# Tuning an antibody Fv against beta-L-arabinobiosidase

The target is beta-L-arabinobiosidase (hypBA2) from Bifidobacterium longum subsp. longum.

Target sequence: TNVDSASKSTTNVAKDADVTGTTYAEKDTNYPAKNAVDGKTVMESFWGTKGSENKTDTLNIKFKDGKQKIDDIRLYFYQSSSSQTISGYAEPANYKLEYQKDDGTWAPIADQVRTPNYAGANYNRIQFTPVETTTIRVTFTPQAGMAVGVKEIEAYNT

Starting Fv, numbered sequentially along each chain: VH: QVQLVQSGAEVKKPGASVKVSCKAFGYTFTGHGLHWVRQAPGQGLEWVGWINPNSGDTNYAQKFQGRVTMTRDTSISTAYMELSRLRSDDTAVYYCARVRWGYDAFDIWGQGTMVTVSS VL: DIQMTQSPSSVSASVGDRVTIACRASESISSYLNWYQQRPGKAPQLLIYAASRLQSGVPSRFSGSGSGTDFTLTINSLQPEDFATYYCQQSYYYPWTFGGGTKLEIK

Modelled complex:
């Protein structure tokens, strides 16, 4: 019997989404918000918050195909190392995931299972009770003295 | 079965330090944030700060900066809060509390530790 | 720091009454608003998280609503065991902050 493809999909619905960031890091045109949804997890394709004066910064992801059912988000962070050409980036101290309700207000995505539990240096998988939404947003609290770089955000219905 | 058990009541003089312990049972200690909240007699709740038990990283409310140190020992699933240069207005019940991911709420609280600061 | 203004500071009501407690944040906290019940001499216990979600084991007579800056806890059909102090708390920005509490007294 075929598994219902509407309830399980290999399609990343965040790819090429309409995305905006809240940070002033947009003055550095090499690390714009669109890099977080371009389907690339390479070093030079990330959204960066370096130079932000905000205590937190937020990435808003509006799905290109409208309302989607999702239950699985994958976050890929950029982390600077001594061998990297771009310095001052580390995974966030914390991140908050929200979805937009039909009335335009935001709610936390509840019942999250995070792997790893705290933000990992690269790959992070967050599984949760399915939500139906047009838009998700992620708010990052950086580590002291660091900026946050997001290589990719993916969203799936698994 | 999931619980946080705190050390017993303390009586201290002004200028001394106190170290309160909080032992976790029934869950993976390093998988959840561990926060400290205090309550002066007859008063409301006040957040002191938190520790990431996995990394040891901390975040303190500004009013406690320089006087509070939060640590943990992962081998015995125990968190500690040390408050120094005590004053009479530090008299309070000190709670540890666990945070659940996603909604960031205190879903498990310790029983509280009364710290009395008097001359 | 986010100020959480809770009202009323106390309320006296009868068993069976509907009680509403308000909580206002000094700036938007999205839906990161939690409600706790604290009985005399006990640690607080989580009632409502994410503004409106009921914690497991909490009776359905408790409900929460709101988003942004204005939030409400409602207790329908008040019971004798609901005598307690109620606190709201925001978890959107550090430092996390609490409302001043509402003491509920049963007539």
């Amino acid at each position: 019997t075929n598994v219902d493809s509407a309830s399980k999909s290999t399609t990343n619905v965040a790819k090429d989404a309409d995305v905006t960031g809240t940070t002033y890091a947009e003055k550095d045109t090499n690390y714009p918000a669109k890099n977080a949804v371009d389907g690339k997890t390479v070093m030079e394709s990330f959204w960066g918050t370096k130079g932000s004066e905000n205590k937190t910064d937020t990435l808003n992801i509006k799905f290109k195909d409208g309302k989607q059912k999702i239950d699985d988000i994958r976050l890929y962070f950029y982390q600077s190392s001594s061998s990297q050409t771009i310095s001052g980036y580390a995974e966030p101290a914390n991140y908050k995931l929200e979805y937009q309700k039909d009335d335009g207000t935001w709610a936390p995505i509840a019942d999250q299972v995070r792997t790893p539990n705290y933000a990992g240096a690269n790959y992070n998988r967050i599984q949760f009770t399915p939500v139906e939404t047009t838009t998700i947003r992620v708010t990052f609290t950086p580590q002291a003295g660091m900026a946050v770089g997001v290589k990719e955000i993916e969203a799936y219905n698994t | 079965q999931v619980q946080l058990v705190q050390s017993g009541a303390e009586v201290k003089k002004p200028g001394a330090s106190v170290k309160v312990s909080c032992k976790a049972f029934g869950y993976t200690f390093t998988g959840h944030g561990l926060h400290w909240v205090r309550q002066a007699p007859g008063q409301g709740l006040e957040w002191v700060g938190w520790i990431n038990p996995n990394s040891g990283d901390t975040n303190y409310a500004q009013k406690f900066q320089g006087r509070v140190t939060m640590t943990r020992d992962t081998s015995i699933s125990t968190a500690y809060m040390e408050l120094s240069r005590l004053r009479s207005d530090d008299t309070a019940v000190y709670y540890c509390a666990r945070v659940r991911w996603g909604y960031d709420a205190f879903d498990i609280w310790g029983q509280g530790t009364m710290v009395t600061v008097s001359s | 720091d986010i100020q959480m203004t809770q009202s009323p500071s106390s309320v006296s009501a009868s068993v069976g009454d509907r009680v509403t407690i308000a909580c206002r944040a000094s700036e938007s906290i999205s839906s990161y608003l939690n409600w706790y019940q604290q009985r005399p001499g006990k640690a607080p216990q989580l009632l409502i998280y994410a503004a409106s979600r009921l914690q497991s084991g909490v009776p359905s007579r408790f409900s929460g609503s709101g988003s942004g800056t204005d939030f409400t806890l409602t207790i329908n059909s008040l019971q004798p065991e609901d005598f307690a102090t109620y606190y709201c708390q925001q978890s959107y920005y550090y430092p996390w902050t609490f409302g001043g509490g509402t003491k509920l007294e049963i007539k």

None of these antibodies has been made or assayed, so every structure and outcome is a computed prediction.

## Trial 1: heavy-chain N52→H

Can histidine stand in for this CDR-H2 asparagine? The replacement is predicted to be severely damaging and is dropped. N52 rests against target Y118, whereas the variant cannot be placed with confidence. The larger ring may fit poorly, but there are no dependable contacts to show why.

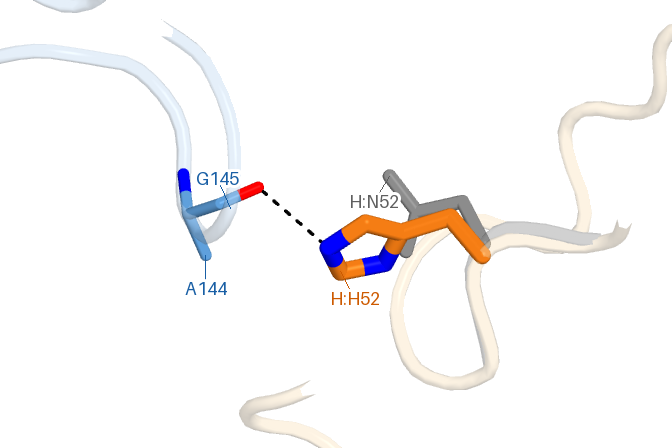
Heavy-chain N52→H near target A144 and G145, with the old binder overlaid on the new pose, the old side chain gray, the new one orange and target residues blue. Dashes in these pictures mark polar contacts in a single prediction; some don't hold up in repeat predictions, and the text doesn't count them.

## Trial 2: heavy-chain D104→Y

What if an acid in CDR-H3 becomes aromatic? The variant is level with the parent sequence in silico and is not kept. D104 forms a salt bridge with target K96. With tyrosine, the Fv adopts another pose, in which the ring meets target K50 and M146 and hydrogen-bonds to the backbone of M146 and A147. These contacts may offset the lost charge pair.

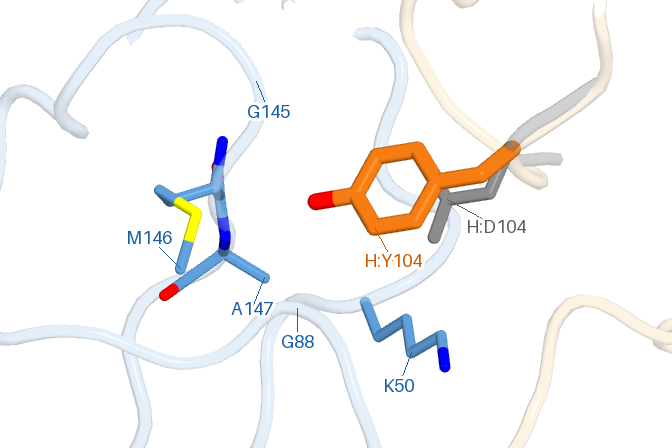
Heavy-chain D104→Y, overlaid in the new pose, with target K50, M146 and A147.

## Trial 3: light-chain R53→W

How does tryptophan fare in CDR-L2? It is predicted to be tolerated, without benefit, so the parent sequence stays. Both side chains only graze target A110. Elsewhere, gains and losses may cancel: light-chain D1 pairs with target K55, while light-chain S31 loses its hydrogen bond to the backbone of target W106.

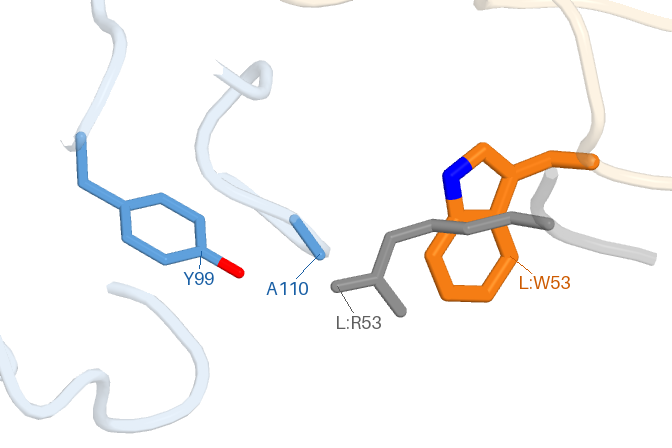
Light-chain R53→W with target Y99 and A110.

## Trial 4: heavy-chain V99→I/W101→H and light-chain Y92→W

What comes of altering CDR-H3 and CDR-L3 together? Performance in silico is essentially unchanged, and the set is not kept. Heavy-chain position 99 has no lasting contact either way. Heavy-chain H101 trades target R114 for V113 and adds a hydrogen bond to N117, while light-chain W92 reaches beyond target K96 to E98 and T139. However, heavy-chain D57 approaches target E91, and repulsion between these acids may cancel the gains.

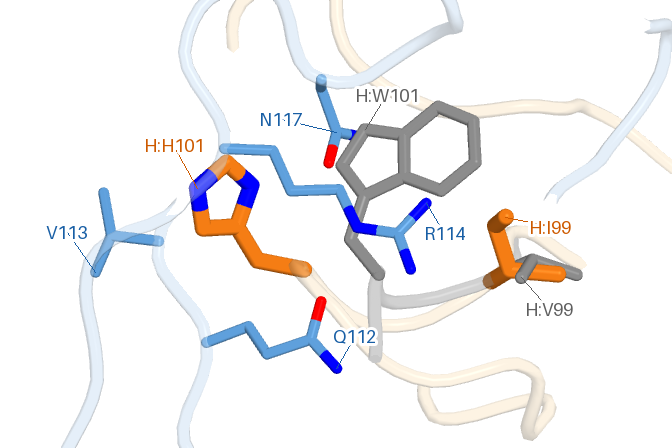
Heavy-chain V99→I/W101→H, overlaid in the new pose, with target V113, R114 and N117.

## Trial 5: light-chain Y92→W/W96→Y

What happens when two CDR-L3 aromatics trade places? The variant far outperforms the parent sequence in silico and takes its place. W92 retains contact with target K96 and adds T139. Light-chain W96 has no stable partner, but Y96 hydrogen-bonds to target K96, as suits a hydroxyl near a lysine's amino group. Light-chain R53 also gains a salt bridge with target D111, and heavy-chain Y103 bonds to the backbone of target I109. Neither replacement is tested alone, so the credit belongs to the pair.

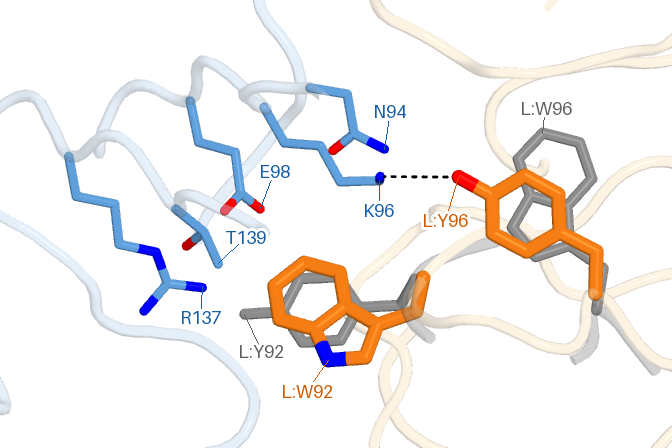
Light-chain Y92→W/W96→Y with target K96, E98 and T139.

## Trial 6: heavy-chain G33→A and light-chain Y96→W

Does it matter if tryptophan returns while CDR-H1 gains a methyl group? This pair underperforms in silico and is discarded. Heavy-chain A33 merely brushes target Y118, adding little over glycine. The bond from light-chain Y96 to target K96 disappears, as do the recent links to target I109 and D111, which probably explains the decline.

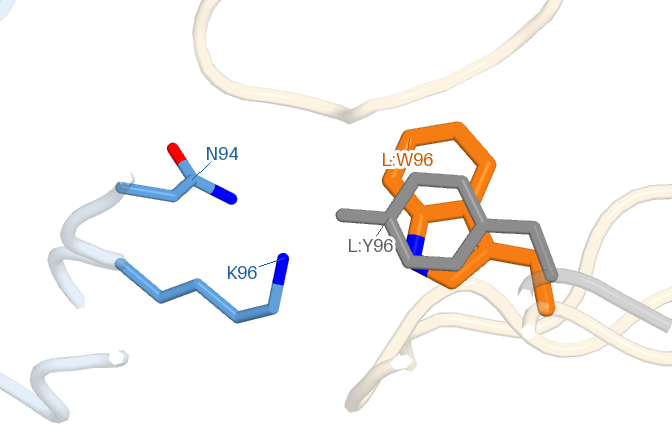
Light-chain Y96→W with target N94 and K96.

## Trial 7: heavy-chain G33→A/D104→E and light-chain Y96→W

And if a longer acid joins those two replacements? The combination is predicted to be highly damaging, so the parent sequence stands. Heavy-chain A33 and light-chain W96 again offer little contact, and heavy-chain E104 gives up the salt bridge, only skimming target N94 and K96. Since D104→E alone separates this trial from the previous one, the extra methylene seems to misplace the charge.

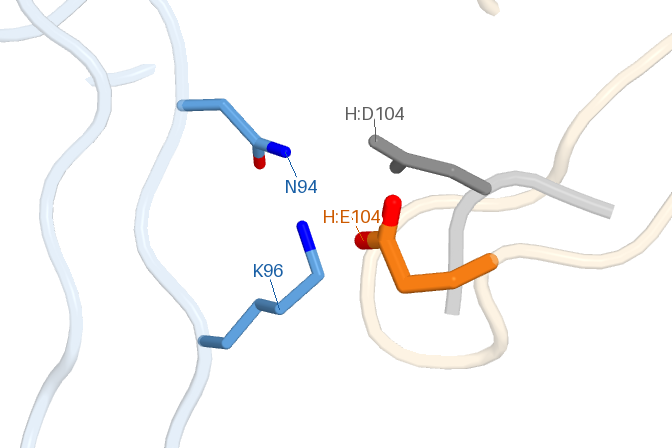
Heavy-chain D104→E with target N94 and K96.

## Trial 8: heavy-chain G33→A/N54→Y and light-chain Y96→W

What if the third replacement is instead a CDR-H2 tyrosine? The variant probably underperforms in silico and is set aside. In a shifted pose, heavy-chain Y54 lies against target Y118 as the asparagine does, and heavy-chain A33 now touches Y118 and bonds to it through its backbone. That may not make up for the lost bonds to target K96, N94, I109 and D111.

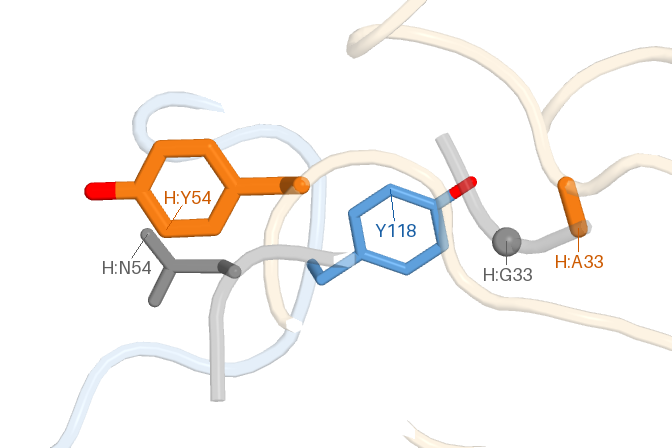
Heavy-chain G33→A/N54→Y with target Y118.

## Trial 9: heavy-chain W101→H

How does a smaller CDR-H3 ring do on its own? It is predicted to be advantageous and enters the parent sequence. Both rings sit against target N117 and Y118, but heavy-chain Y103 gains a hydrogen bond to the backbone of target Q112. The compact, polar histidine may let the loop settle better in this background.

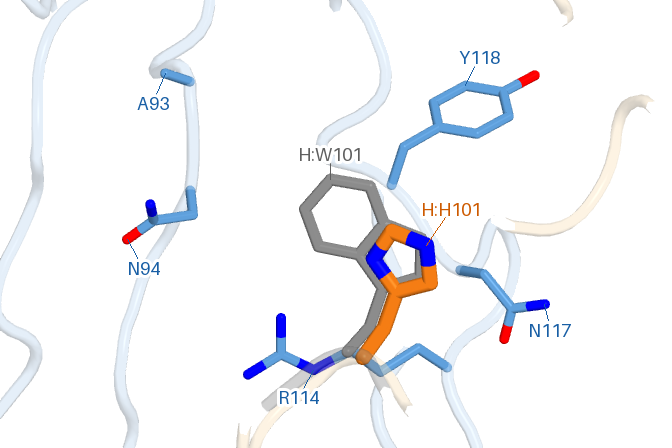
Heavy-chain W101→H with target R114, N117 and Y118.

## Trial 10: heavy-chain G33→L/D57→N/H101→W

What follows from a replacement in each heavy-chain CDR? The set underperforms in silico and is left behind. L33, like glycine, finds no lasting partner, and N57 loses a faint touch on target Q143. W101 contacts target Q112, R114 and N117 but leaves Y118, while heavy-chain Y103 loses its hold on target P108 and I109. The bulky indole may disturb the loop, though its effect is not isolated here.

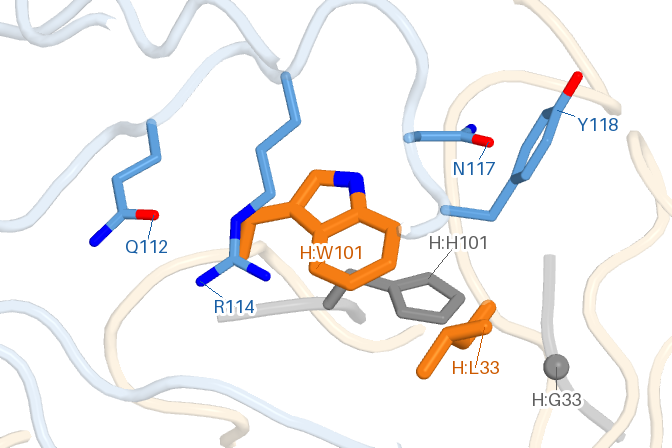
Heavy-chain G33→L/H101→W with target Q112, R114, N117 and Y118.

## Trial 11: heavy-chain H32→Y and light-chain R53→W

Do larger rings help at these two sites? Together they are predicted to be damaging, and neither is kept. Heavy-chain position 32 stays at the fringe of target N117. Light-chain W53 spreads across target P108, I109 and A110, where arginine makes only slight contact. Yet light-chain W92 loses its backbone bond to target K96 and light-chain Y94 leaves target T141, so the added surface may come at CDR-L3's expense.

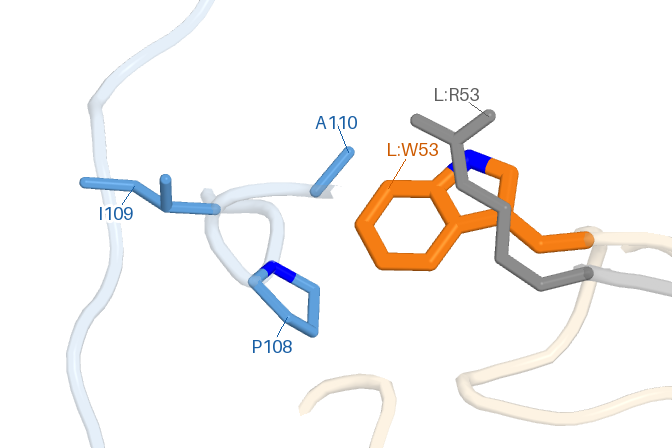
Light-chain R53→W with target P108, I109 and A110.

## Trial 12: heavy-chain G31→S/G33→F/G102→A

What if three glycines acquire side chains? The variant slightly outperforms the parent sequence in silico, and all three replacements carry forward. S31 preserves a backbone bond to target N117, F33 gains contact with target Y118, and A102 fits against target Q112 and R114, which glycine hardly reaches. Filling these gaps plausibly helps, although heavy-chain Y103 parts from target P108.

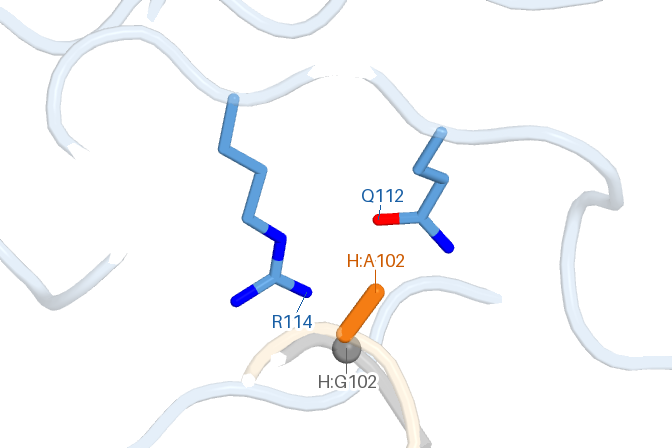
Heavy-chain G102→A with target Q112 and R114.

## Trial 13: heavy-chain S31→F/H101→L

How do hydrophobic side chains compare with these polar ones? In silico the pair underperforms, leaving the parent sequence in place. F31 keeps the backbone bond to target N117, and L101 still meets target N117 and Y118. The cost may be indirect, since heavy-chain T30, A102 and Y103 lose interactions with target Y118, R114 and Q112, respectively.

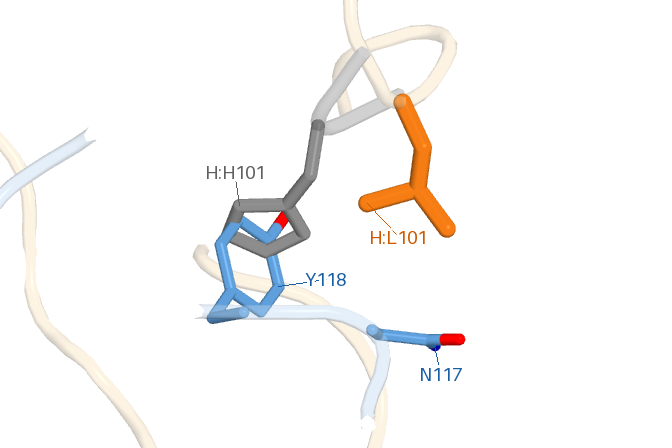
Heavy-chain H101→L with target N117 and Y118.

## Trial 14: light-chain S30→K/W92→H

What do a CDR-L1 lysine and a CDR-L3 histidine bring? They are predicted to be strongly damaging and are not kept. S30 hydrogen-bonds to target E98, and W92 holds target K96 and T139. The variant docks differently, with K30 against target N30 and Y31, and H92 against target Y31, I86 and S87. These new contacts appear to be a poor substitute.

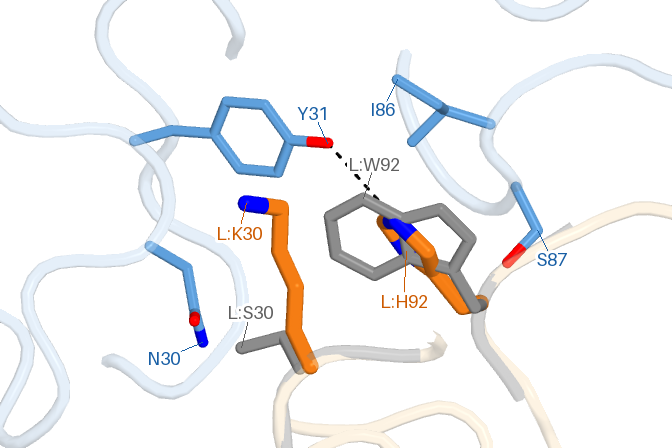
Light-chain S30→K/W92→H, overlaid in the new pose, with target N30, Y31, I86 and S87.

## What the target wants from a binder

The best design comes from trial 12 and far outperforms the starting Fv in silico. It carries heavy-chain G31→S/G33→F/W101→H/G102→A and light-chain Y92→W/W96→Y.

Final sequence: VH: QVQLVQSGAEVKKPGASVKVSCKAFGYTFTSHFLHWVRQAPGQGLEWVGWINPNSGDTNYAQKFQGRVTMTRDTSISTAYMELSRLRSDDTAVYYCARVRHAYDAFDIWGQGTMVTVSS VL: DIQMTQSPSSVSASVGDRVTIACRASESISSYLNWYQQRPGKAPQLLIYAASRLQSGVPSRFSGSGSGTDFTLTINSLQPEDFATYYCQQSWYYPYTFGGGTKLEIK

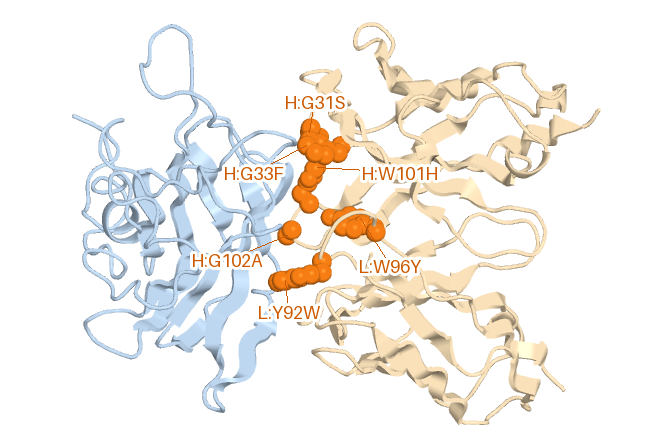
The final complex, with the target pale blue, the binder pale orange and side chains that differ from the start as orange spheres.

On the light chain, the predictions favor aromatics around target K96, especially W92 paired with Y96, alongside Y32. Small, polar light-chain S30 bonds to target E98, and basic light-chain R53 complements target D111.

On the heavy chain, they favor a compact histidine at 101 against target N117 and Y118, and tyrosine at 103 bonding to the backbone of target I109, D111 and Q112. Heavy-chain T30 and S31 contribute through their backbones, and the combination of S31, aromatic F33 and small A102 adds a slight benefit.

The predictions argue against heavy-chain H52 or E104, light-chain K30 with H92, and combinations that restore light-chain W96. Extra bulk is best avoided where it costs hydrogen bonds elsewhere in the interface.